# Sequence variation in an antibody Fv designed against TSI2

The starting design is an antibody Fv modelled against a helical surface of TSI2 from Pseudomonas aeruginosa, with both VH and VL touching the target. All structures and all effects of mutation described here are inferred by computation, not measured.

Target sequence: MGSSHHHHHHSSGLVPRGSHMMNLKPQTLMVAIQCVAARTRELDAQLQNDDPQNAAELEQLLVGYDLAADDLKNAYEQALGQYSGLPPYDRLIEEPAS

Starting design: VH: QVQLQQSGPGLVKPSGTLSLTCAVSGASVASDHSSSWVRQSPGRGLEWIGGIRNSGRKLYSPSLKSRVTMSVDQPKNQFSLHLTSVTAADTAVYYCARERHGLDYWGQGTLVTVSS VL: DIQLTQSPSSLSVSVGDRVTITCRASQAILYLLAWYQQKPGKAPKLLLYAASSLASGVPSRFSGSGSGTDFTLTISSLQPEDFATYYCQHLAGSRFFGGGTKVEIK

The two are predicted to dock like this:
Amino acid sequence: MGSSHHHHHHSSGLVPRGSHMMNLKPQTLMVAIQCVAARTRELDAQLQNDDPQNAAELEQLLVGYDLAADDLKNAYEQALGQYSGLPPYDRLIEEPAS
Amino acid sequence: QVQLQQSGPGLVKPSGTLSLTCAVSGASVASDHSSSWVRQSPGRGLEWIGGIRNSGRKLYSPSLKSRVTMSVDQPKNQFSLHLTSVTAADTAVYYCARERHGLDYWGQGTLVTVSS
Amino acid sequence: DIQLTQSPSSLSVSVGDRVTITCRASQAILYLLAWYQQKPGKAPKLLLYAASSLASGVPSRFSGSGSGTDFTLTISSLQPEDFATYYCQHLAGSRFFGGGTKVEIK
């Protein structure tokens, strides 16, 4: 019962190429997107405010979070095509006012 | 289709200020990409000058930091480079670029010559 | 500051050859390395990011490997349009470039 229906039968003897993805529930994608966005903002703030002792390590983490955000955004855009009632991506990554 | 179009003078007097502008079309300058500048000369190869992340955080090359200012003009969808106190060593082709995981969009390049 | 050393500085090769270019970082940068192709009179073009990920529209004959300090760009079978200069760049802070590798016709 995969989203692309690829995991269920007769391709078991072949290694799928990297175009196959595990289907995540829309709620899981939304939480992951929000967590990645929040952590990205924290890393950016750490790099901006001080001369942090581990700036190179923080910058490497930040680039990794940017990569994850791109993958999650792509997966979420596909979910928007399959489900109604999901908020737009930009709403998920908005910084909370409170 | 994202495109970057550079403008600015190609001749600057020594001790003057080099000023270049990059106009972005096909995407917002405020998107998830950073706005970056790179230069290239025969003696120095490719040299990253600096960038502005979409959060507004600026990072400049340590060797140029004291002379560099970068800015974003969101209403015009442009970003700019200013390099002060130029010398002949600053003669180069200057590129604007957009960065997400590398510099995936580049302007056409502007040869800037520092000469009397 | 993290320096990048490319080798060789130039190669003379023929169409169909397998080409390997290396980039060594002075400190570990995990996988935060990009590769560019530049032809005379043109801006560089992104080929690979995150050490091994192909940029959009880049042919599969280009591949990258490595992590930490030692990275490799490979062209499995050189095509006429692949004669160019290749640069690496790290993204671990100041985004420094390597010195370049010129790939030219034998």
């Amino acid at each position: 019962m995969g989203s692309s229906h690829h995991h269920h039968h007769h391709s078991s003897g072949l290694v799928p190429r990297g175009s196959h993805m595990m289907n995540l529930k829309p709620q899981t994608l939304m939480v992951a997107i929000q967590c990645v966005a929040a952590r990205t903002r924290e890393l950016d703030a750490q790099l901006q405010n001080d001369d942090p002792q581990n700036a190179a390590e923080l910058e490497q983490l930040l680039v990794g979070y940017d990569l994850a955000a791109d993958d999650l955004k792509n997966a979420y855009e596909q979910a928007l095509g399959q489900y109604s009632g999901l908020p737009p991506y930009d709403r998920l990554i908005e910084e909370p006012a409170s | 289709q994202v495109q970057l179009q550079q403008s600015g003078p190609g001749l600057v007097k020594p001790s003057g200020t080099l000023s270049l502008t990059c106009a972005v079309s096909g995407a917002s300058v405020a998107s998830d990409h950073s706005s970056s500048w790179v230069r290239q000369s025969p003696g120095r190869g490719l040299e990253w000058i600096g960038g502005i992340r979409n959060s507004g955080r600026k990072l400049y090359s340590p060797s140029l930091k004291s002379r560099v200012t970068m800015s974003v003009d969101q209403p015009k969808n442009q970003f700019s480079l200013h390099l002060t106190s130029v010398t002949a060593a600053d003669t180069a082709v200057y590129y604007c670029a957009r960065e997400r995981h590398g510099l995936d969009y580049w302007g056409q390049g502007t040869l800037v010559t520092v000469s009397s | 500051d993290i320096q990048l050393t490319q080798s060789p500085s130039s190669l003379s090769v023929s169409v169909g050859d397998r080409v390997t270019i290396t980039c060594r970082a002075s400190q570990a940068i995990l996988y935060l390395l990009a590769w560019y192709q530049q032809k005379p009179g043109k801006a560089p073009k992104l080929l690979l990011y995150a050490a091994s990920s192909l940029a959009s529209g880049v042919p599969s004959r280009f591949s990258g490997s490595g992590s930490g300090t030692d990275f490799t760009l490979t062209i499995s079978s050189l095509q006429p349009e692949d004669f160019a200069t290749y640069y690496c760049q790290h993204l671990a802070g100041s985004r420094f470039f390597g010195g370049g590798t010129k790939v030219e016709i034998k």

Numbering runs sequentially along each chain and follows no antibody scheme. Binder residues are marked VH or VL, and unmarked residues belong to the target.

In CDR-H2, VH Arg53 forms salt bridges with the target's Asp44 and Asp66, VH Arg57 with Asp44 and Glu59, and VH Ser55 hydrogen-bonds to Asp44. In CDR-H3, VH Arg100 pairs with Asp66 and Asp70, while VH His101 lies across Asp66, Leu67 and Asp70. VL Tyr31 and VL Tyr49 rest against Leu67, VL Leu32 meets Gln60 and Val63, and VL Arg95 pairs with Glu59.

## 1. VH position 53 and VL position 30

The first variant, VH arginine 53 to glutamine with VL leucine 30 to tyrosine, is a large predicted regression from the starting design. VH Arg53 bridges Asp44 and Asp66 and leans on Leu62, whereas VL Leu30 only grazes Gln60. The variant cannot be placed reliably on the target, so its contacts are unknown. Removing a positive charge from between carboxylates is a plausible cause, but the mutations are not tested separately.

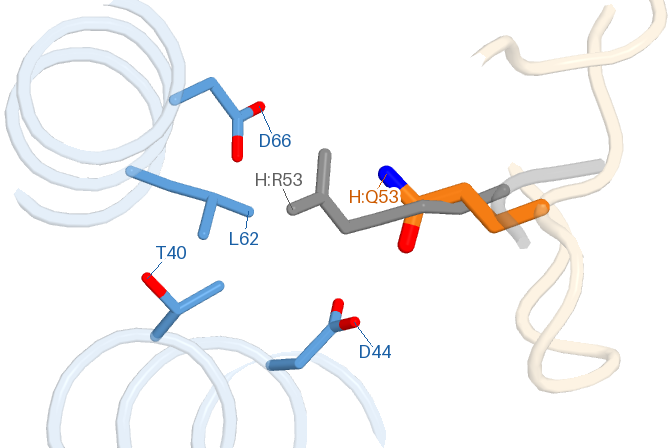
VH arginine 53 to glutamine, overlaid on the earlier pose near Asp44, Leu62 and Asp66, with the old side chain gray, the new one orange and target residues blue. Throughout, dashed lines are the polar contacts of just the one model drawn; the text counts only contacts that most of the models share.

## 2. VH positions 53 and 55

With VH arginine 53 to histidine and VH serine 55 to tyrosine included, the binder is expected to underperform the running best by a wide margin. Again no dependable pose emerges. Histidine, shorter and mostly neutral, is unlikely to reproduce the salt bridges to Asp44 and Asp66, and tyrosine may be too bulky where serine hydrogen-bonds to Asp44. Either mutation could be responsible.

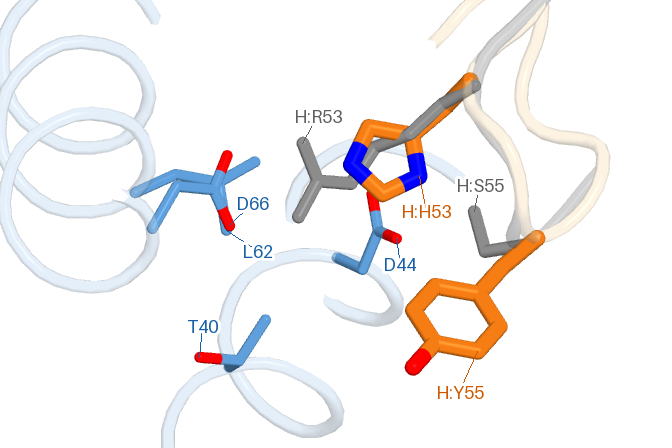
VH arginine 53 to histidine and VH serine 55 to tyrosine, overlaid on the earlier pose near Thr40, Asp44, Leu62 and Asp66.

## 3. VH position 101

VH histidine 101 to proline is predicted to benefit binding, and the variant becomes the running best. Proline gives up histidine's contact and hydrogen bond with Asp70, retains Asp66 and Leu67, and reaches Val63. Its compact, nonpolar ring may suit this hydrophobic patch, and may also restrain the loop.

Elsewhere, VH Asp32 no longer sits near the like charge of Asp70, and VH Arg53 gains packing against Asp44. The improvement comes even though VH Arg100 loses its packing and salt bridge with Asp66.

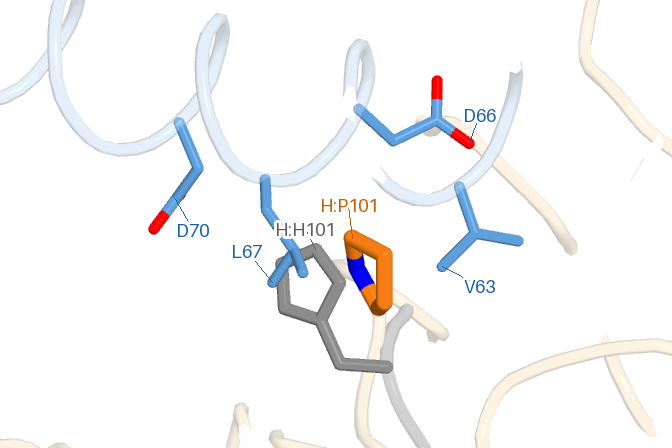
VH histidine 101 to proline, with the target's Val63, Asp66, Leu67 and Asp70.

## 4. VH position 101

As for VH proline 101 to aspartate, the binder is predicted to hold the target far more loosely. Proline's packing against Val63, Asp66 and Leu67 gives way to a complex too uncertain to interpret. A carboxylate here would probably be repelled by Asp66 and Asp70, and poorly solvated beside the aliphatic residues. Proline stays.

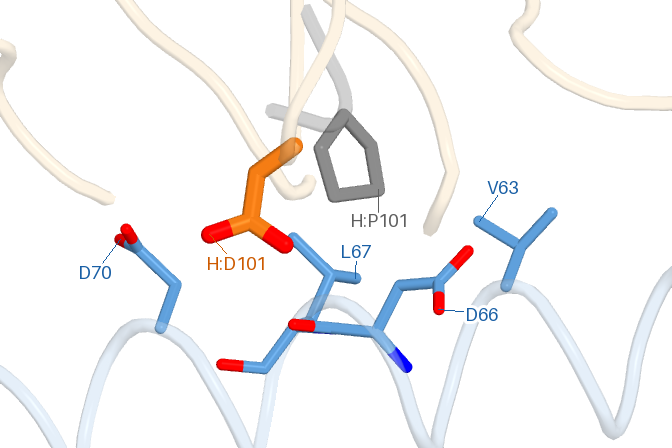
VH proline 101 to aspartate, overlaid on the earlier pose beside Val63, Asp66, Leu67 and Asp70.

## 5. VH positions 102 and 103

Taken as a pair, VH glycine 102 to glutamine and VH leucine 103 to glutamate are expected to tighten binding, and both are carried forward. Glycine has no stable contact, but VH Gln102 lies against Asp70, makes a backbone hydrogen bond with it, and hydrogen-bonds to Asp71 and Asn74. An uncharged amide that both donates and accepts hydrogen bonds is well matched to this polar stretch.

VH position 103 has no lasting contact before or after, so glutamine is the likelier contributor, although it is not isolated. VL Ala92 also gains contact with Glu59, while VH Pro101 loses Val63.

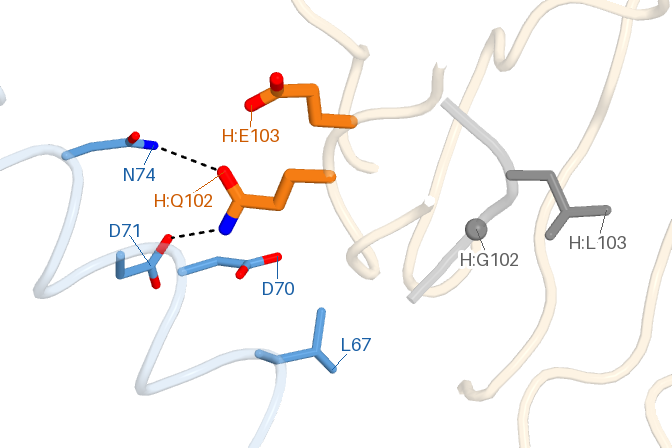
VH glycine 102 to glutamine and VH leucine 103 to glutamate, with the old binder overlaid on the new pose near Leu67, Asp70, Asp71 and Asn74.

## 6. VL position 92

VL alanine 92 to tyrosine marks a large computed regression from the running best. In CDR-L3, alanine fits against Glu59 and Gln60. Tyrosine keeps Gln60 but exchanges Glu59 for Ala56, which suggests that the space occupied by a methyl group cannot comfortably take an aromatic ring.

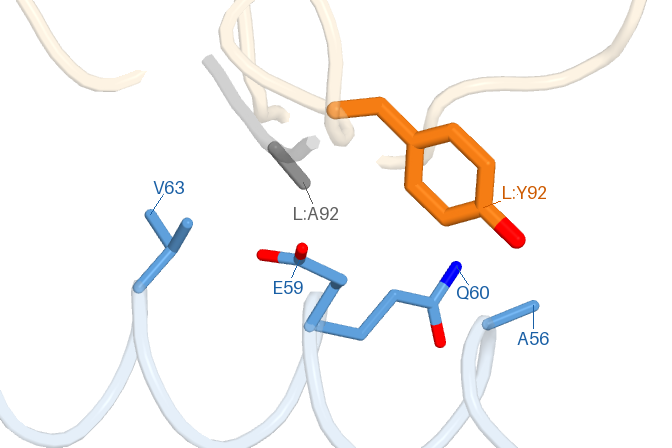
VL alanine 92 to tyrosine, with the target's Ala56, Glu59, Gln60 and Val63.

## 7. VL position 53

With VL serine 53 to asparagine included, the binder is predicted to track the running best closely. Neither residue at this CDR-L2 position engages the target consistently, so exchanging one small polar group for another has little to disturb. The mutation is not kept.

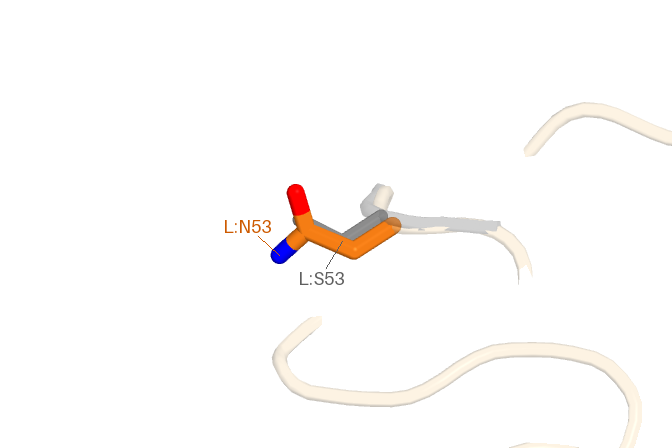
VL serine 53 to asparagine, with no target residue near enough to draw.

## 8. VH positions 101 and 102

VH proline 101 to phenylalanine with VH glutamine 102 to glycine is predicted to be detrimental relative to the running best. Phenylalanine retains Asp66 and Leu67 and adds Val63, which VL Ala92 now also touches. Glycine, however, forfeits the hydrogen bonds to Asp70, Asp71 and Asn74. The added nonpolar contact apparently fails to compensate, though losing proline may carry its own cost.

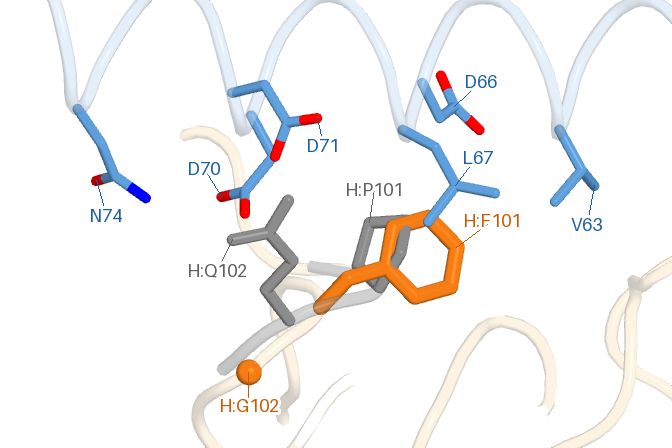
VH proline 101 to phenylalanine and VH glutamine 102 to glycine, with Val63, Asp66, Leu67, Asp70, Asp71 and Asn74.

## 9. VH position 104

In the case of VH aspartate 104 to glutamine, modelled binding is tighter, giving a new running best. Neither residue has a steady contact with the target, so the effect appears indirect. VH Arg100 recovers its packing and salt bridge with Asp66, and VH Asp32 comes to rest on Ile93. Removing a negative charge may ease the approach to an acidic surface or let CDR-H3 settle differently.

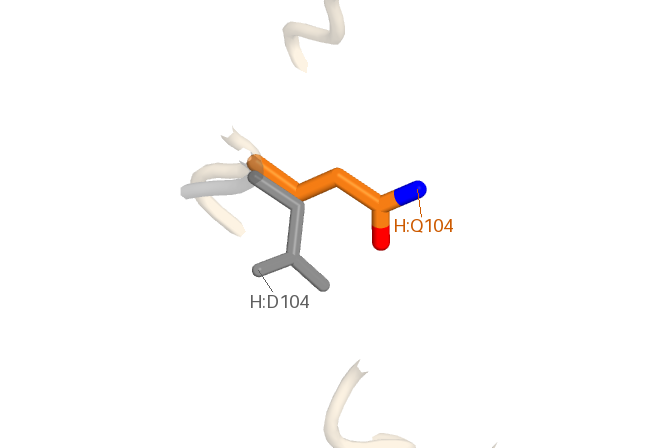
VH aspartate 104 to glutamine, with no target residue within drawing range.

## 10. VH positions 32 and 100

Taken together, VH aspartate 32 to phenylalanine and VH arginine 100 to tyrosine are expected to weaken binding greatly. Arginine forms salt bridges with Asp66 and Asp70 and hydrogen-bonds to the Asp66 backbone, whereas tyrosine merely lies against Val63 and Asp66. Phenylalanine loses the aspartate's contact with Ile93.

VH His33 picks up Asp66 and Asp70, but VH Pro101 loses Asp66 and Leu67, and VL Ala50 loses Leu67. The missing positive charge is a reasonable explanation, although the paired mutations leave it unproven.

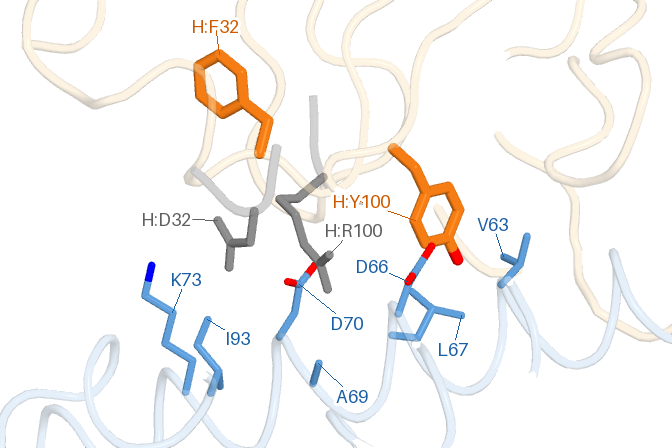
VH arginine 100 to tyrosine and VH aspartate 32 to phenylalanine, with target residues including Val63, Asp66, Asp70 and Ile93.

## 11. VH position 101

VH proline 101 to asparagine is a predicted step back from the running best. Asparagine keeps Leu67 but loses Asp66. The neighbouring VH Gln102 also loses its backbone hydrogen bond with Asp70 and its bond to Asp71, and VH Asp32 leaves Ile93. These wider changes suggest that proline helps hold the loop in a shape that presents its neighbour to the target.

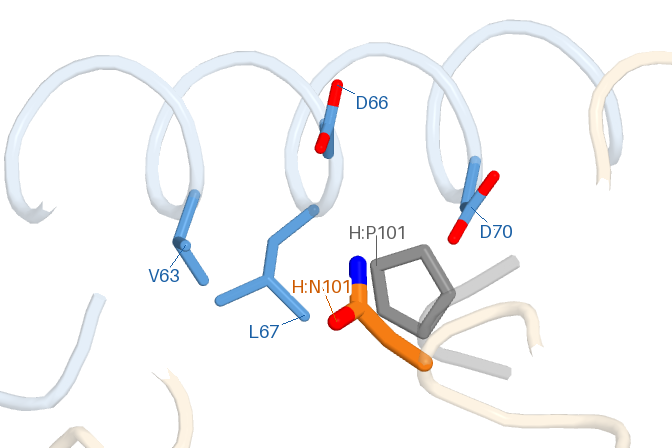
VH proline 101 to asparagine, beside Val63, Asp66, Leu67 and Asp70.

## 12. VH positions 57 and 101

When VH arginine 57 to proline and VH proline 101 to phenylalanine are both included, predicted binding falls far short of the running best. VH Pro57 touches Asp44 and Gln48 but lacks arginine's salt bridges to Asp44 and Glu59 and its contact with Leu47. VH Leu59 now meets Leu47 and Glu59, but supplies no charge.

VH Phe101 again adds Val63, while VH Arg100 loses its hydrogen bond to the Asp66 backbone and approaches the like charge of Lys73. The lost salt bridges probably matter, though neither mutation is tested alone.

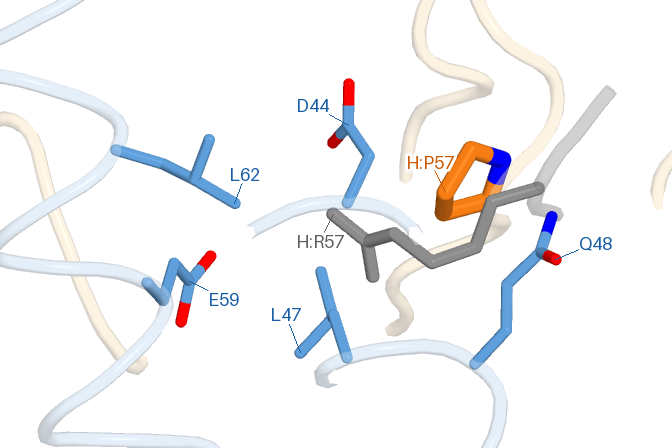
VH arginine 57 to proline, with the target's Asp44, Leu47, Gln48, Glu59 and Leu62.

## 13. VL position 32

VL leucine 32 to tyrosine is computed to be about neutral for binding and is not adopted. The larger CDR-L1 side chain keeps Gln60 and Val63 and extends to Gly64 and Leu67, and VH Pro101 gains Asp70. However, VL Tyr31 loses Leu67, so the packing may be largely redistributed with little net benefit.

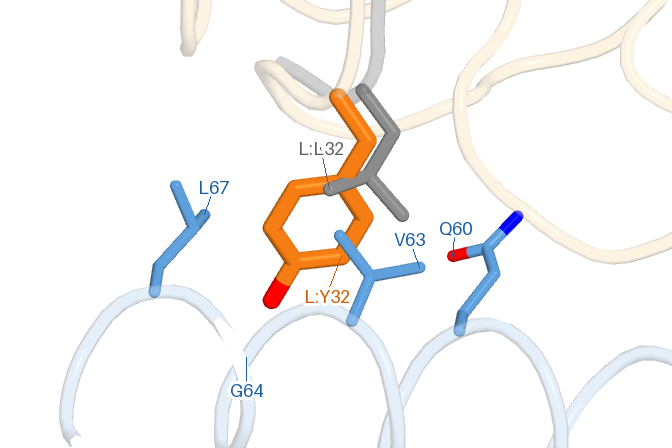
VL leucine 32 to tyrosine, against Gln60, Val63, Gly64 and Leu67.

## 14. VL position 30

As for VL leucine 30 to valine, the variant is predicted to bind much like the running best. Both side chains only brush Gln60, so shortening this peripheral CDR-L1 residue presumably sacrifices little. Leucine is retained.

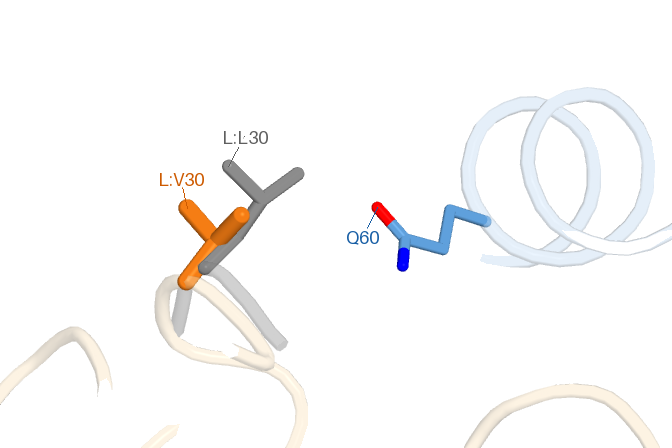
VL leucine 30 to valine, near the target's Gln60.

## 15. VL position 91

Taken alone, VL leucine 91 to isoleucine is expected to leave binding about as tight as in the running best. Isoleucine turns a glancing CDR-L3 contact with Val63 into fuller packing, while VL Ala92 loses Glu59. These small changes may offset each other, and the mutation is not carried forward.

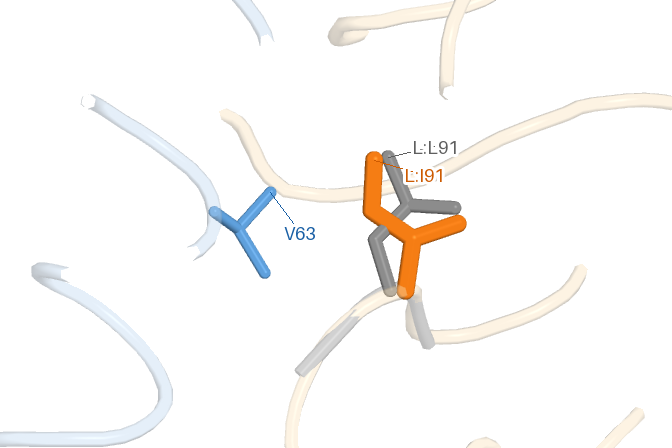
VL leucine 91 to isoleucine, beside the target's Val63.

## 16. VL position 49

VL tyrosine 49 to lysine is a large predicted regression from the running best. This framework tyrosine lies against Leu67, which lysine scarcely reaches. VH Arg100 also loses its packing and backbone hydrogen bond with Asp66 and meets the positively charged Lys73, and VH Asp32 loses Ile93. Although the site is acidic overall, this position faces a leucine, where an aromatic ring seems more useful than an extra positive charge.

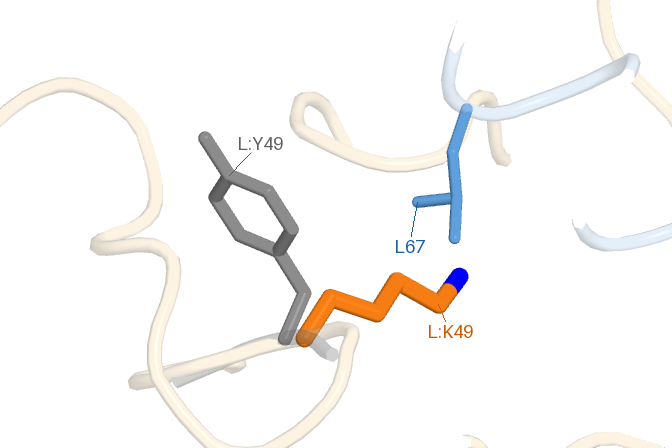
VL tyrosine 49 to lysine, beside the target's Leu67.

## 17. VL position 30

With VL leucine 30 to asparagine included, modelled binding stays close to that of the running best. Asparagine replaces a marginal contact with Gln60 by a hydrogen bond. At the edge of an interface such a bond competes with water, which may explain the lack of gain. The mutation is not adopted.

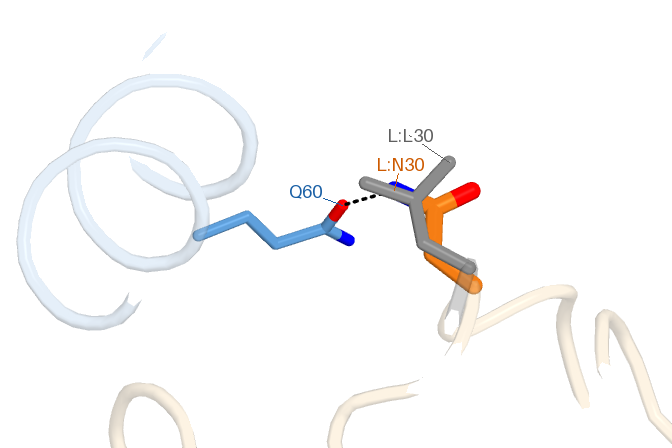
VL leucine 30 to asparagine, near the target's Gln60.

## The resulting design and the preferences of TSI2

The best design overall is variant 9, which is predicted to bind far better than the start. It carries VH histidine 101 to proline, VH glycine 102 to glutamine, VH leucine 103 to glutamate and VH aspartate 104 to glutamine. All lie in CDR-H3, and VL is unchanged.

Final design: VH: QVQLQQSGPGLVKPSGTLSLTCAVSGASVASDHSSSWVRQSPGRGLEWIGGIRNSGRKLYSPSLKSRVTMSVDQPKNQFSLHLTSVTAADTAVYYCARERPQEQYWGQGTLVTVSS VL: DIQLTQSPSSLSVSVGDRVTITCRASQAILYLLAWYQQKPGKAPKLLLYAASSLASGVPSRFSGSGSGTDFTLTISSLQPEDFATYYCQHLAGSRFFGGGTKVEIK

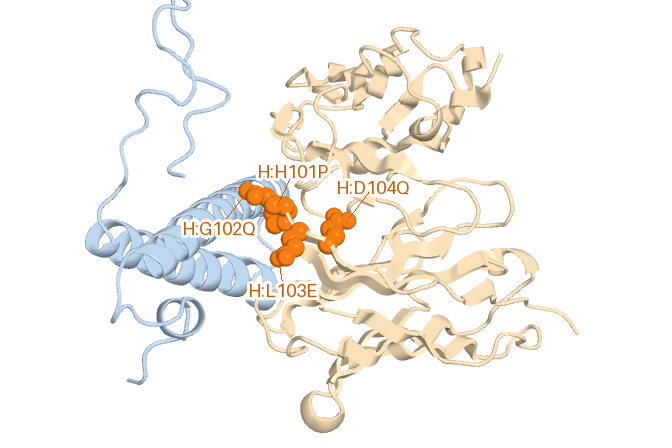
The whole final complex, with the target pale blue, the binder pale orange and side chains that differ from the start as orange spheres.

The predictions favor long, positively charged side chains placed directly against the target's carboxylates: VH Arg53 at Asp44 and Asp66, VH Arg57 at Asp44 and Glu59, and VH Arg100 at Asp66 and Asp70. Every variant lacking one of them fares far worse, although each also carries a second mutation. Within CDR-H3, they favor proline at VH 101 against Asp66 and Leu67, a hydrogen-bonding glutamine at VH 102 facing Asp70, Asp71 and Asn74, and neutral glutamine over aspartate at VH 104.

In VL, the predictions favor an aromatic ring at position 49 over Leu67 and a small side chain at position 92 beside Glu59 and Gln60. VL positions 30, 32, 53 and 91 tolerate the substitutions tried without clear gain. The changes to avoid, on these predictions, are removing the VH interface arginines, placing aspartate or asparagine at VH 101, crowding VL 92, and trading the ring at VL 49 for a charge.